Engineer: The target is a CENP-V/GFA domain-containing protein from Alphaproteobacteria.

Target sequence: MTDTGKIEGGCQCGAVRYEIASAPERISVCHCRDCQKSAGAPMVAWAMIPADDFRVSAGEARSVNSSGDSFRYFCGNCGTGLYYTNETYLPGIVDVQLMTLDTPEAFPPGAQVQTAEQAGWVTHLAAIPAFTRYPGAD

Starting nanobody: QVQLVESGGGMVQPGGSLRLSCAASGFTIGDNIMSWVRRAPGKGPEWVSTIYPDSDDINYADSVKGRFTISRDNAKNTLYLQMNSLKPEDTALYYCAAQITEDWRLHWGQGTQVTVSS

Folding the sequences together gives this model.
């Protein structure tokens, strides 16, 4: 899909929307402690987008400087983390939180990074009980 | 050198069937995540189905469950999408996509057009 036309995403409440002009090609899952703390989650999936291909199309994301040159952008109304920049390590790139895209299943991750900081139990999830819904639900 | 070439699209009446093919070269289809994604005129991409290399796990979008079947033939290095009970809403350009482990890039074909109309 060399010309996607319009790939969109946004926060949970709908106040902040964005558009991506090109299909994401580099998609990864990050296990670092900063991502864990920032999202309150064991990992975050990211799609790397050239900055020229990314625009906020509705509302305005708030930002925090989480460490060094890392900036994390989120919806000030609902708290959804949306995208990330770091001009030292990712010059000219906006790293979009994959699961905030409207169609995240179209863009599966191809790599895991920062597994040195991965929670040890994450690699053992297959060994614990899994329920399609909650336990006891049909 | 990675190449994905879709074929098998065409015009079909509602209720009809088509089988799409995606011939891959430059990588091994069985070792990689393979997906079908479609784009209707004036719309953004819509995920259709994914097949995973481990255990051959398969997922479908709700809109196609029970009508479409993804499969692969590793000997021919080819991905398939069998589309049955086609509806006008299935009219779209259908893309084959590969998440290739060797270069960590998501690769796309050029698409094959499916048109469902009377």
């Amino acid at each position: 899909m060399t010309d996607t036309g319009k790939i969109e995403g946004g926060c949970q409440c709908g106040a902040v929307r964005y558009e991506i002009a090109s299909a994401p090609e580099r998609i990864s899952v990050c296990h670092c402690r900063d991502c864990q703390k920032s999202a309150g989650a064991p990992m975050v999936a990211w799609a790397m987008i050239p900055a020229d291909d990314f625009r906020v199309s509705a509302g305005e994301a708030r930002s925090v400087n989480s460490s060094g040159d890392s900036f994390r952008y989120f919806c000030g109304n609902c708290g959804t983390g949306l995208y990330y920049t770091n001009e030292t390590y990712l010059p000219g790139i906006v790293d979009v939180q994959l699961m905030t895209l409207d169609t995240p299943e179209a863009f599966p991750p191809g790599a895991q990074v920062q597994t040195a900081e991965q929670a040890g139990w994450v690699t053992h999830l297959a060994a614990i009980p899994a329920f399609t819904r909650y336990p006891g639900a049909d | 050198q990675v190449q994905l070439v879709e074929s098998g699209g065409g015009m079909v009446q509602p209720g009809g069937s088509l089988r799409l093919s995606c011939a891959a070269s430059g990588f091994t289809i069985g070792d990689n995540i393979m997906s079908w994604v479609r784009r209707a005129p004036g719309k953004g991409p819509e995920w259709v189905s994914t097949i995973y290399p481990d255990s051959d796990d398969i997922n479908y979008a709700d809109s196609v469950k029970g009508r479409f079947t993804i499969s692969r033939d590793n000997a021919k290095n080819t991905l398939y999408l069998q589309m049955n009970s086609l509806k006008p809403e299935d009219t779209a350009l259908y893309y084959c996509a590969a998440q290739i482990t060797e270069d960590w890039r998501l690769h796309w074909g050029q698409g094959t057009q499916v048109t469902v109309s009377s």

Analyst: Every structure and outcome here reflects a computed view of the interface, and none is a laboratory measurement.

Engineer: Numbering each chain sequentially, the first trial gives the binder asparagine in place of Thr50 and phenylalanine in place of Leu106. What happens?

Analyst: Computed binding goes down sharply. Leu106, in CDR3, lies against target Glu25, Ile27, Phe107 and Pro108, and shares a backbone hydrogen bond with Glu25. Thr50, in CDR2, has no consistent contact. The variant cannot be placed reliably, so the cause is unclear.

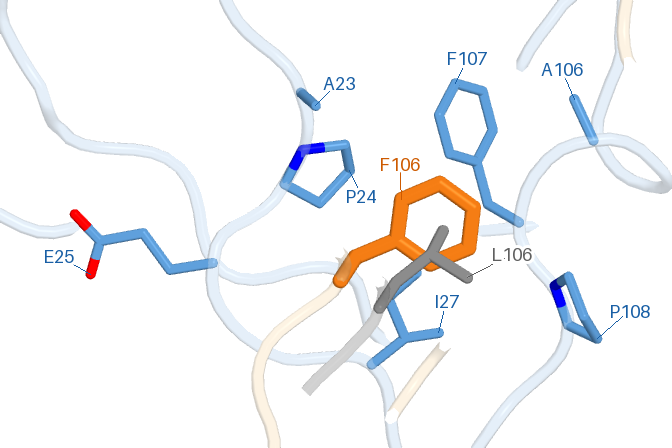
Phenylalanine in place of Leu106 near target Glu25, Ile27 and Pro108, with the old side chain gray, the new orange and target residues blue. These views use one predicted model apiece and draw its polar contacts as dashes; the text counts only contacts that most of the models share.

Engineer: What about methionine in place of Gln99 and valine in place of Ile100, both in CDR3?

Analyst: Predicted binding is about level, so the starting design remains the current lead. Methionine loses glutamine's hydrogen bond to the backbone of target Pro108, but rests along Pro108, Pro109 and Gly110. That packing may compensate. Neither residue at 100 engages the target.

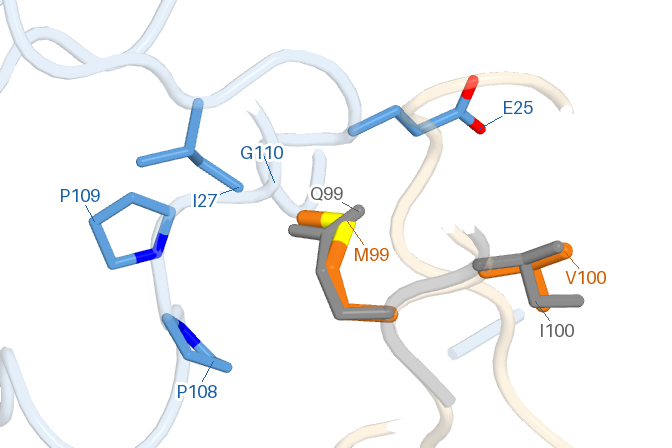
Methionine in place of Gln99 and valine in place of Ile100, with target Pro108 through Gly110.

Engineer: And tyrosine in place of Arg105, with arginine in place of Leu106?

Analyst: That pair is computed to be very unfavorable. Arg105 forms a salt bridge with target Glu25, though it also sits near the like-charged Arg26. Tyrosine cannot keep that bridge, and arginine at 106 would bring charge to a largely nonpolar patch. Either could hurt, but there is no dependable pose to check.

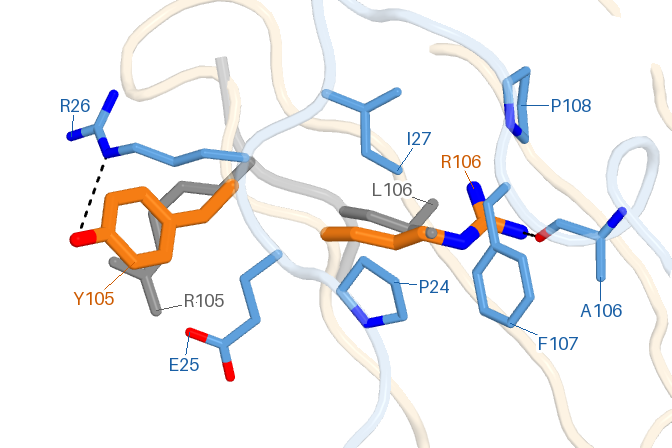
Tyrosine in place of Arg105 and arginine in place of Leu106, with target Glu25, Arg26 and Ile27.

Engineer: How does leucine in place of Tyr52 fare with asparagine in place of Leu106?

Analyst: The variant is predicted to bind far more weakly, and its placement is uncertain. Tyr52, in CDR2, has no regular target partner, so I suspect the loss of leucine's packing, which a small polar amide would replace poorly.

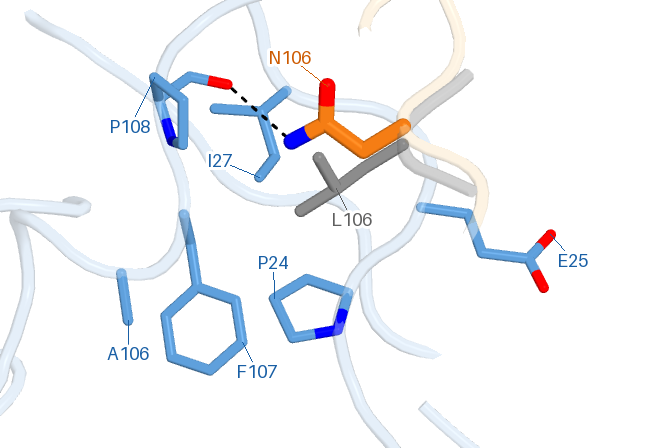
Asparagine in place of Leu106, with target Ile27, Phe107 and Pro108.

Engineer: This trial has leucine in place of Ile33, tryptophan in place of Arg105 and aspartate in place of Leu106.

Analyst: The predicted effect is strongly negative, with no trustworthy pose. Ile33, in CDR1, touches target Pro108, so all three swaps alter contacts. The salt bridge cannot survive, and aspartate might be repelled by target Glu25.

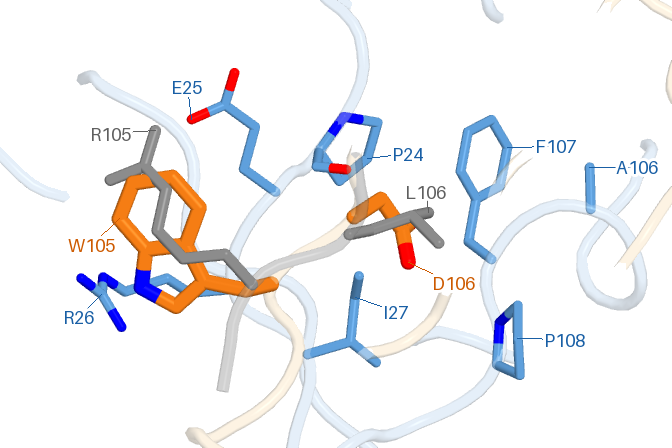
Tryptophan in place of Arg105 and aspartate in place of Leu106, overlaid on the earlier pose beside target Glu25, Arg26 and Ile27.

Engineer: What of serine in place of both Trp104 and Arg105?

Analyst: Computed binding goes down steeply, and the complex is poorly defined. Serines are probably too short to replace tryptophan's contact with target Ala111 or arginine's reach to Glu25, though their effects cannot be separated.

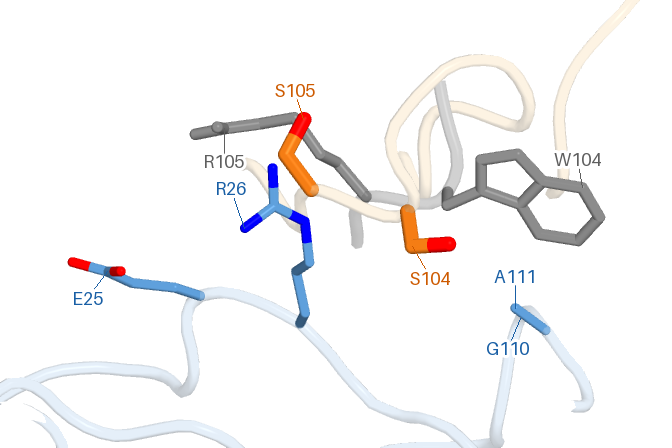
Serine in place of Trp104 and Arg105, with target Glu25, Arg26 and Ala111.

Engineer: Next is tyrosine in place of Thr50, tryptophan in place of Gln99 and tyrosine in place of Arg105.

Analyst: It is far inferior by the score. The swaps remove the side chains that bond to target Pro108 and Glu25. Three bulky aromatics might also crowd the interface, but no convincing arrangement emerges to show it.

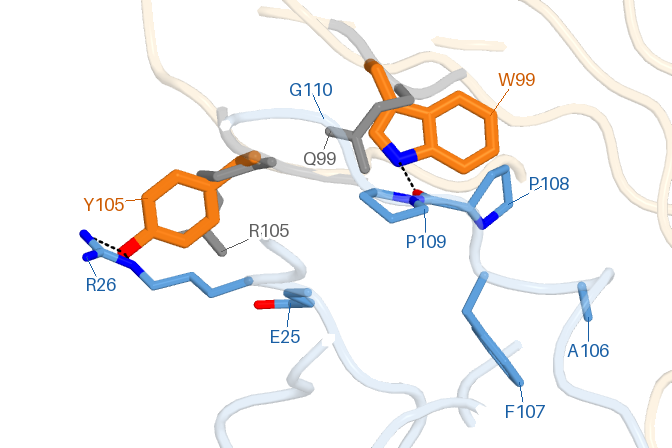
Tryptophan in place of Gln99 and tyrosine in place of Arg105, with target Glu25, Pro108 and Gly110.

Engineer: And isoleucine in place of Ser35, with serine in place of Ile100?

Analyst: This design is predicted to bind more tightly, and becomes the current lead with both swaps. Ser35, in CDR1, makes no lasting contact, whereas isoleucine reaches target Pro108. Position 100 stays uninvolved, so a hydrocarbon side chain meeting proline's nonpolar ring is the likelier explanation.

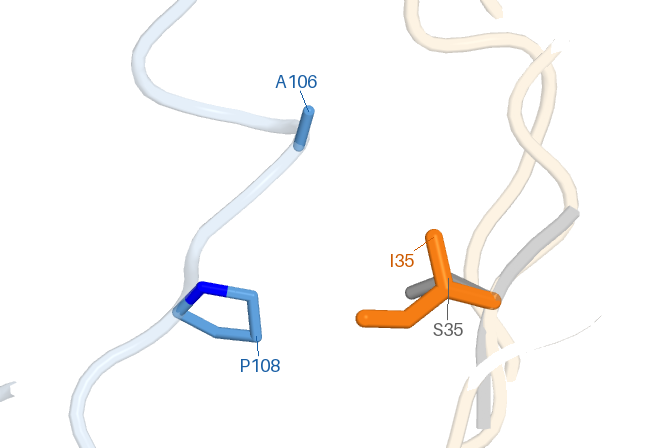
Isoleucine in place of Ser35, with target Ala106 and Pro108.

Engineer: What follows from glutamate in place of Asp103, arginine in place of Trp104 and tyrosine in place of Arg105?

Analyst: The predicted effect is heavily negative. In the current lead, this CDR3 stretch supplies a backbone hydrogen bond to target Arg26, contact with Ala111 and the Glu25 salt bridge. Moving the positive charge to 104 apparently offers no rescue, though the variant's geometry is unresolved.

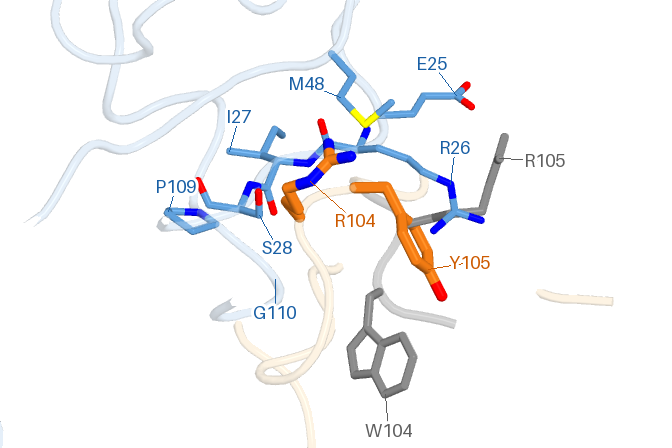
Arginine in place of Trp104 and tyrosine in place of Arg105, overlaid on the earlier pose near target Glu25, Arg26 and Ser28.

Engineer: Now take alanine in place of Met34, glycine in place of Pro53 and tyrosine in place of Leu106.

Analyst: Computed binding goes up, and all three carry forward. Tyr106 keeps the backbone bond to target Glu25 and the packing against Glu25, Ile27 and Pro108. It gives up Phe107 but hydrogen bonds to Pro108's backbone, which leucine's side chain cannot do.

Meanwhile, binder Gln99 moves its hydrogen bond from target Pro108 to Gly110, and framework Arg39 and Pro45 gain bonds to target Lys6 and Thr103. Tyrosine plausibly helps, but positions 34 and 53, though out of contact, could reshape CDR1 and CDR2.

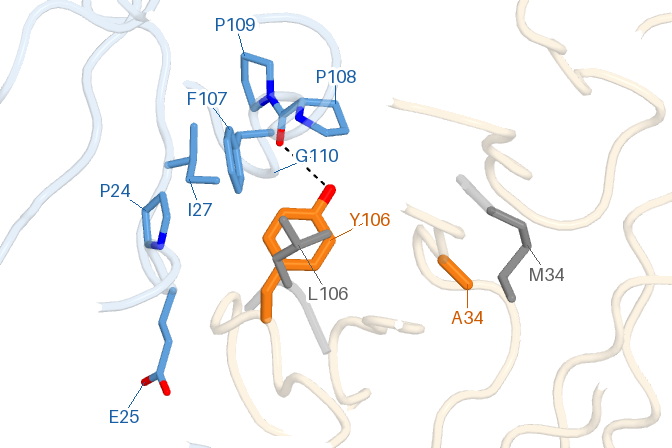
Tyrosine in place of Leu106 and alanine in place of Met34, with target Glu25, Ile27 and Pro108.

Engineer: How about serine in place of Ile35 and methionine in place of Gln99?

Analyst: Together they are computed to be unfavorable. Serine only grazes target Pro108, while methionine stays against Gly110 without glutamine's hydrogen bond. Binder Ile33 picks up Pro108, but Trp104 leaves target Ala111. The result fits a useful role for Ile35 without isolating it.

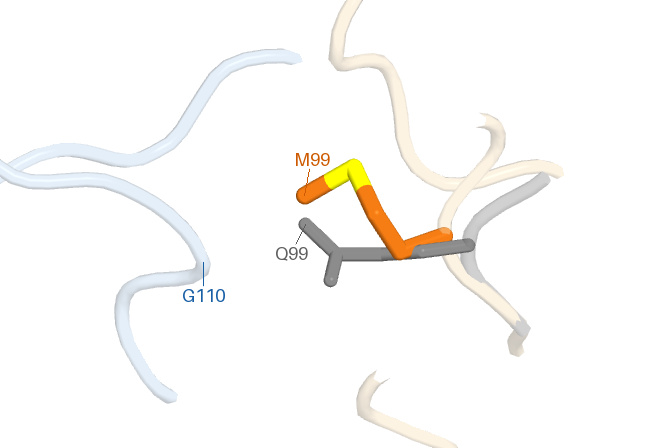
Methionine in place of Gln99, with target Gly110.

Engineer: And glycine in place of Ser55, with tyrosine in place of Gln99?

Analyst: That design is superior by the score and becomes the current lead. Tyrosine lies against target Gly110, although glutamine's hydrogen bond disappears, as does binder Trp104's contact with Ala111. Glycine leaves its backbone accessible, which may suit a flat ring. Position 55, in CDR2, could contribute only indirectly.

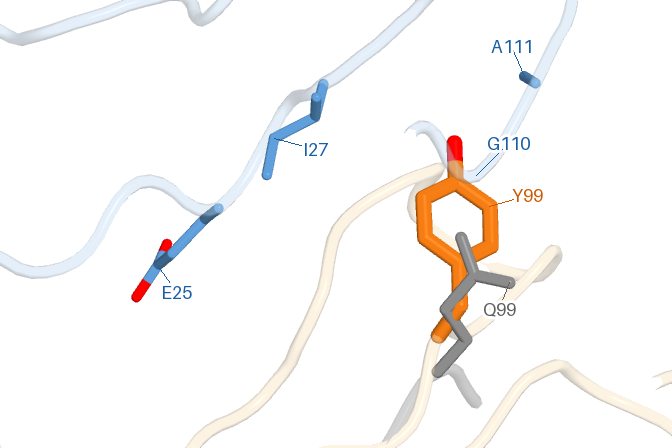
Tyrosine in place of Gln99, with target Gly110 and Ala111.

Engineer: What happens with leucine in place of Tyr99 and tyrosine in place of Arg105?

Analyst: The nanobody is predicted to bind much more weakly. Leucine still meets target Gly110, and Tyr105 still touches Glu25 and Arg26, but the salt bridge is gone. That suggests charge pairing outweighs any relief from Arg26's repulsion, although losing the ring at 99 may also cost.

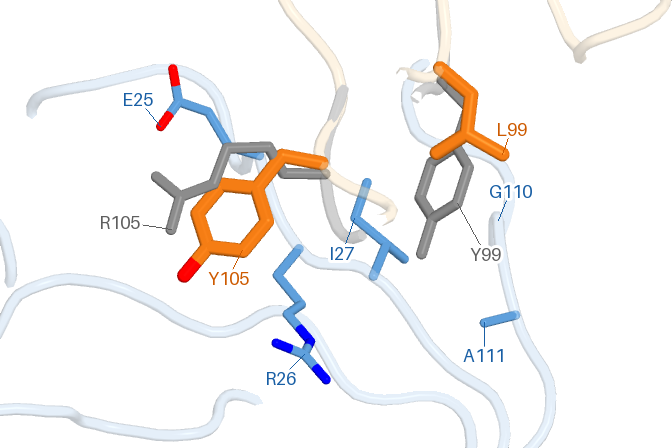
Leucine in place of Tyr99 and tyrosine in place of Arg105, with target Glu25, Arg26 and Gly110.

Engineer: Consider leucine in place of Thr50 and serine in place of Tyr99.

Analyst: Computed binding goes down a long way. Leucine turns a glancing contact with target Pro108 into packing, and binder Trp104 gains target Arg26, Ser28 and Ala111. Serine, however, loses Gly110, so covering that spot may matter more than those additions.

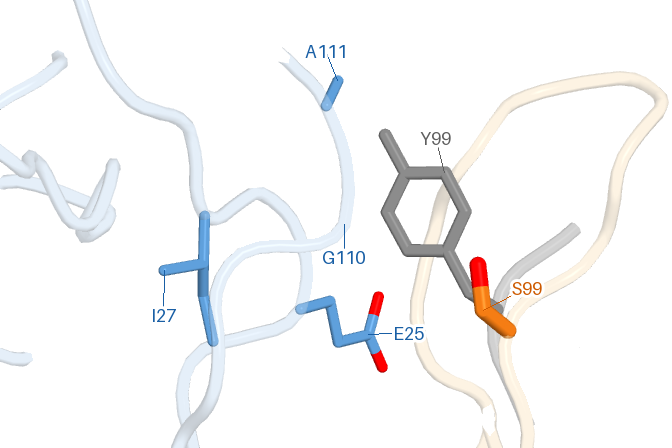
Serine in place of Tyr99, with target Gly110 and Ala111.

Engineer: And methionine in place of Ala34, with glutamine in place of Tyr99?

Analyst: The predicted effect is negative. Glutamine regains its hydrogen bond to target Gly110, while binder Tyr106 shifts its packing from Pro108 to Gly110. Residue 34 remains out of contact. The ring at 99 may be worth more than the bond, but an indirect effect of methionine is possible.

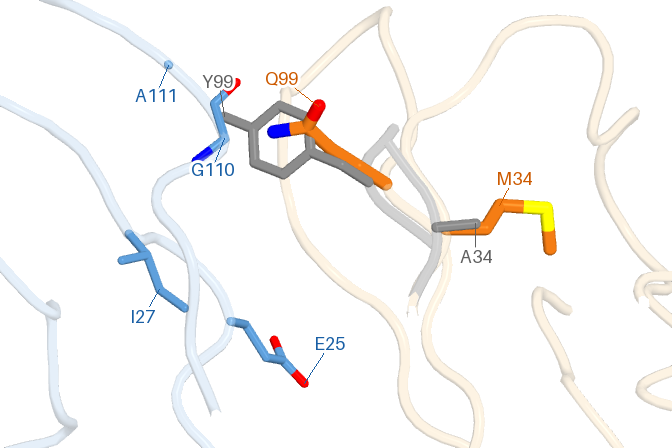
Glutamine in place of Tyr99 and methionine in place of Ala34, with target Ile27 and Gly110.

Engineer: Which design is best overall?

Analyst: The one carrying Ala34, Ile35, Gly53, Gly55, Tyr99, Ser100 and Tyr106. It is predicted to bind far more tightly than the start, with a confidently modelled interface.

Final sequence: QVQLVESGGGMVQPGGSLRLSCAASGFTIGDNIAIWVRRAPGKGPEWVSTIYGDGDDINYADSVKGRFTISRDNAKNTLYLQMNSLKPEDTALYYCAAYSTEDWRYHWGQGTQVTVSS

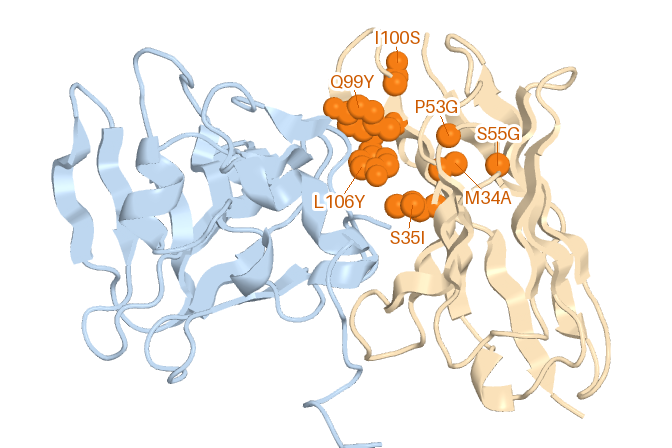
The final complex, with the target pale blue, the binder pale orange and side chains that differ from the start as orange spheres.

Engineer: So what does this target want from a binder?

Analyst: The predictions favor covering target Pro108 and Gly110 with nonpolar or aromatic side chains: Ile35 on the proline, Ile33 and Tyr99 on the glycine. They favor arginine at 105 to pair with target Glu25, and tyrosine at 106 to combine packing with hydrogen bonds to the target's backbone. The unchanged framework also takes part, with Val37 and Trp47 against target Ala106, and Pro45 and Trp108 against target Met1 and Phe107.

Because the swaps come in groups, these preferences are inferences. With that caution, the predictions argue against replacing Arg105, putting charged or small polar residues at 106, or shrinking 35 or 99 to serine.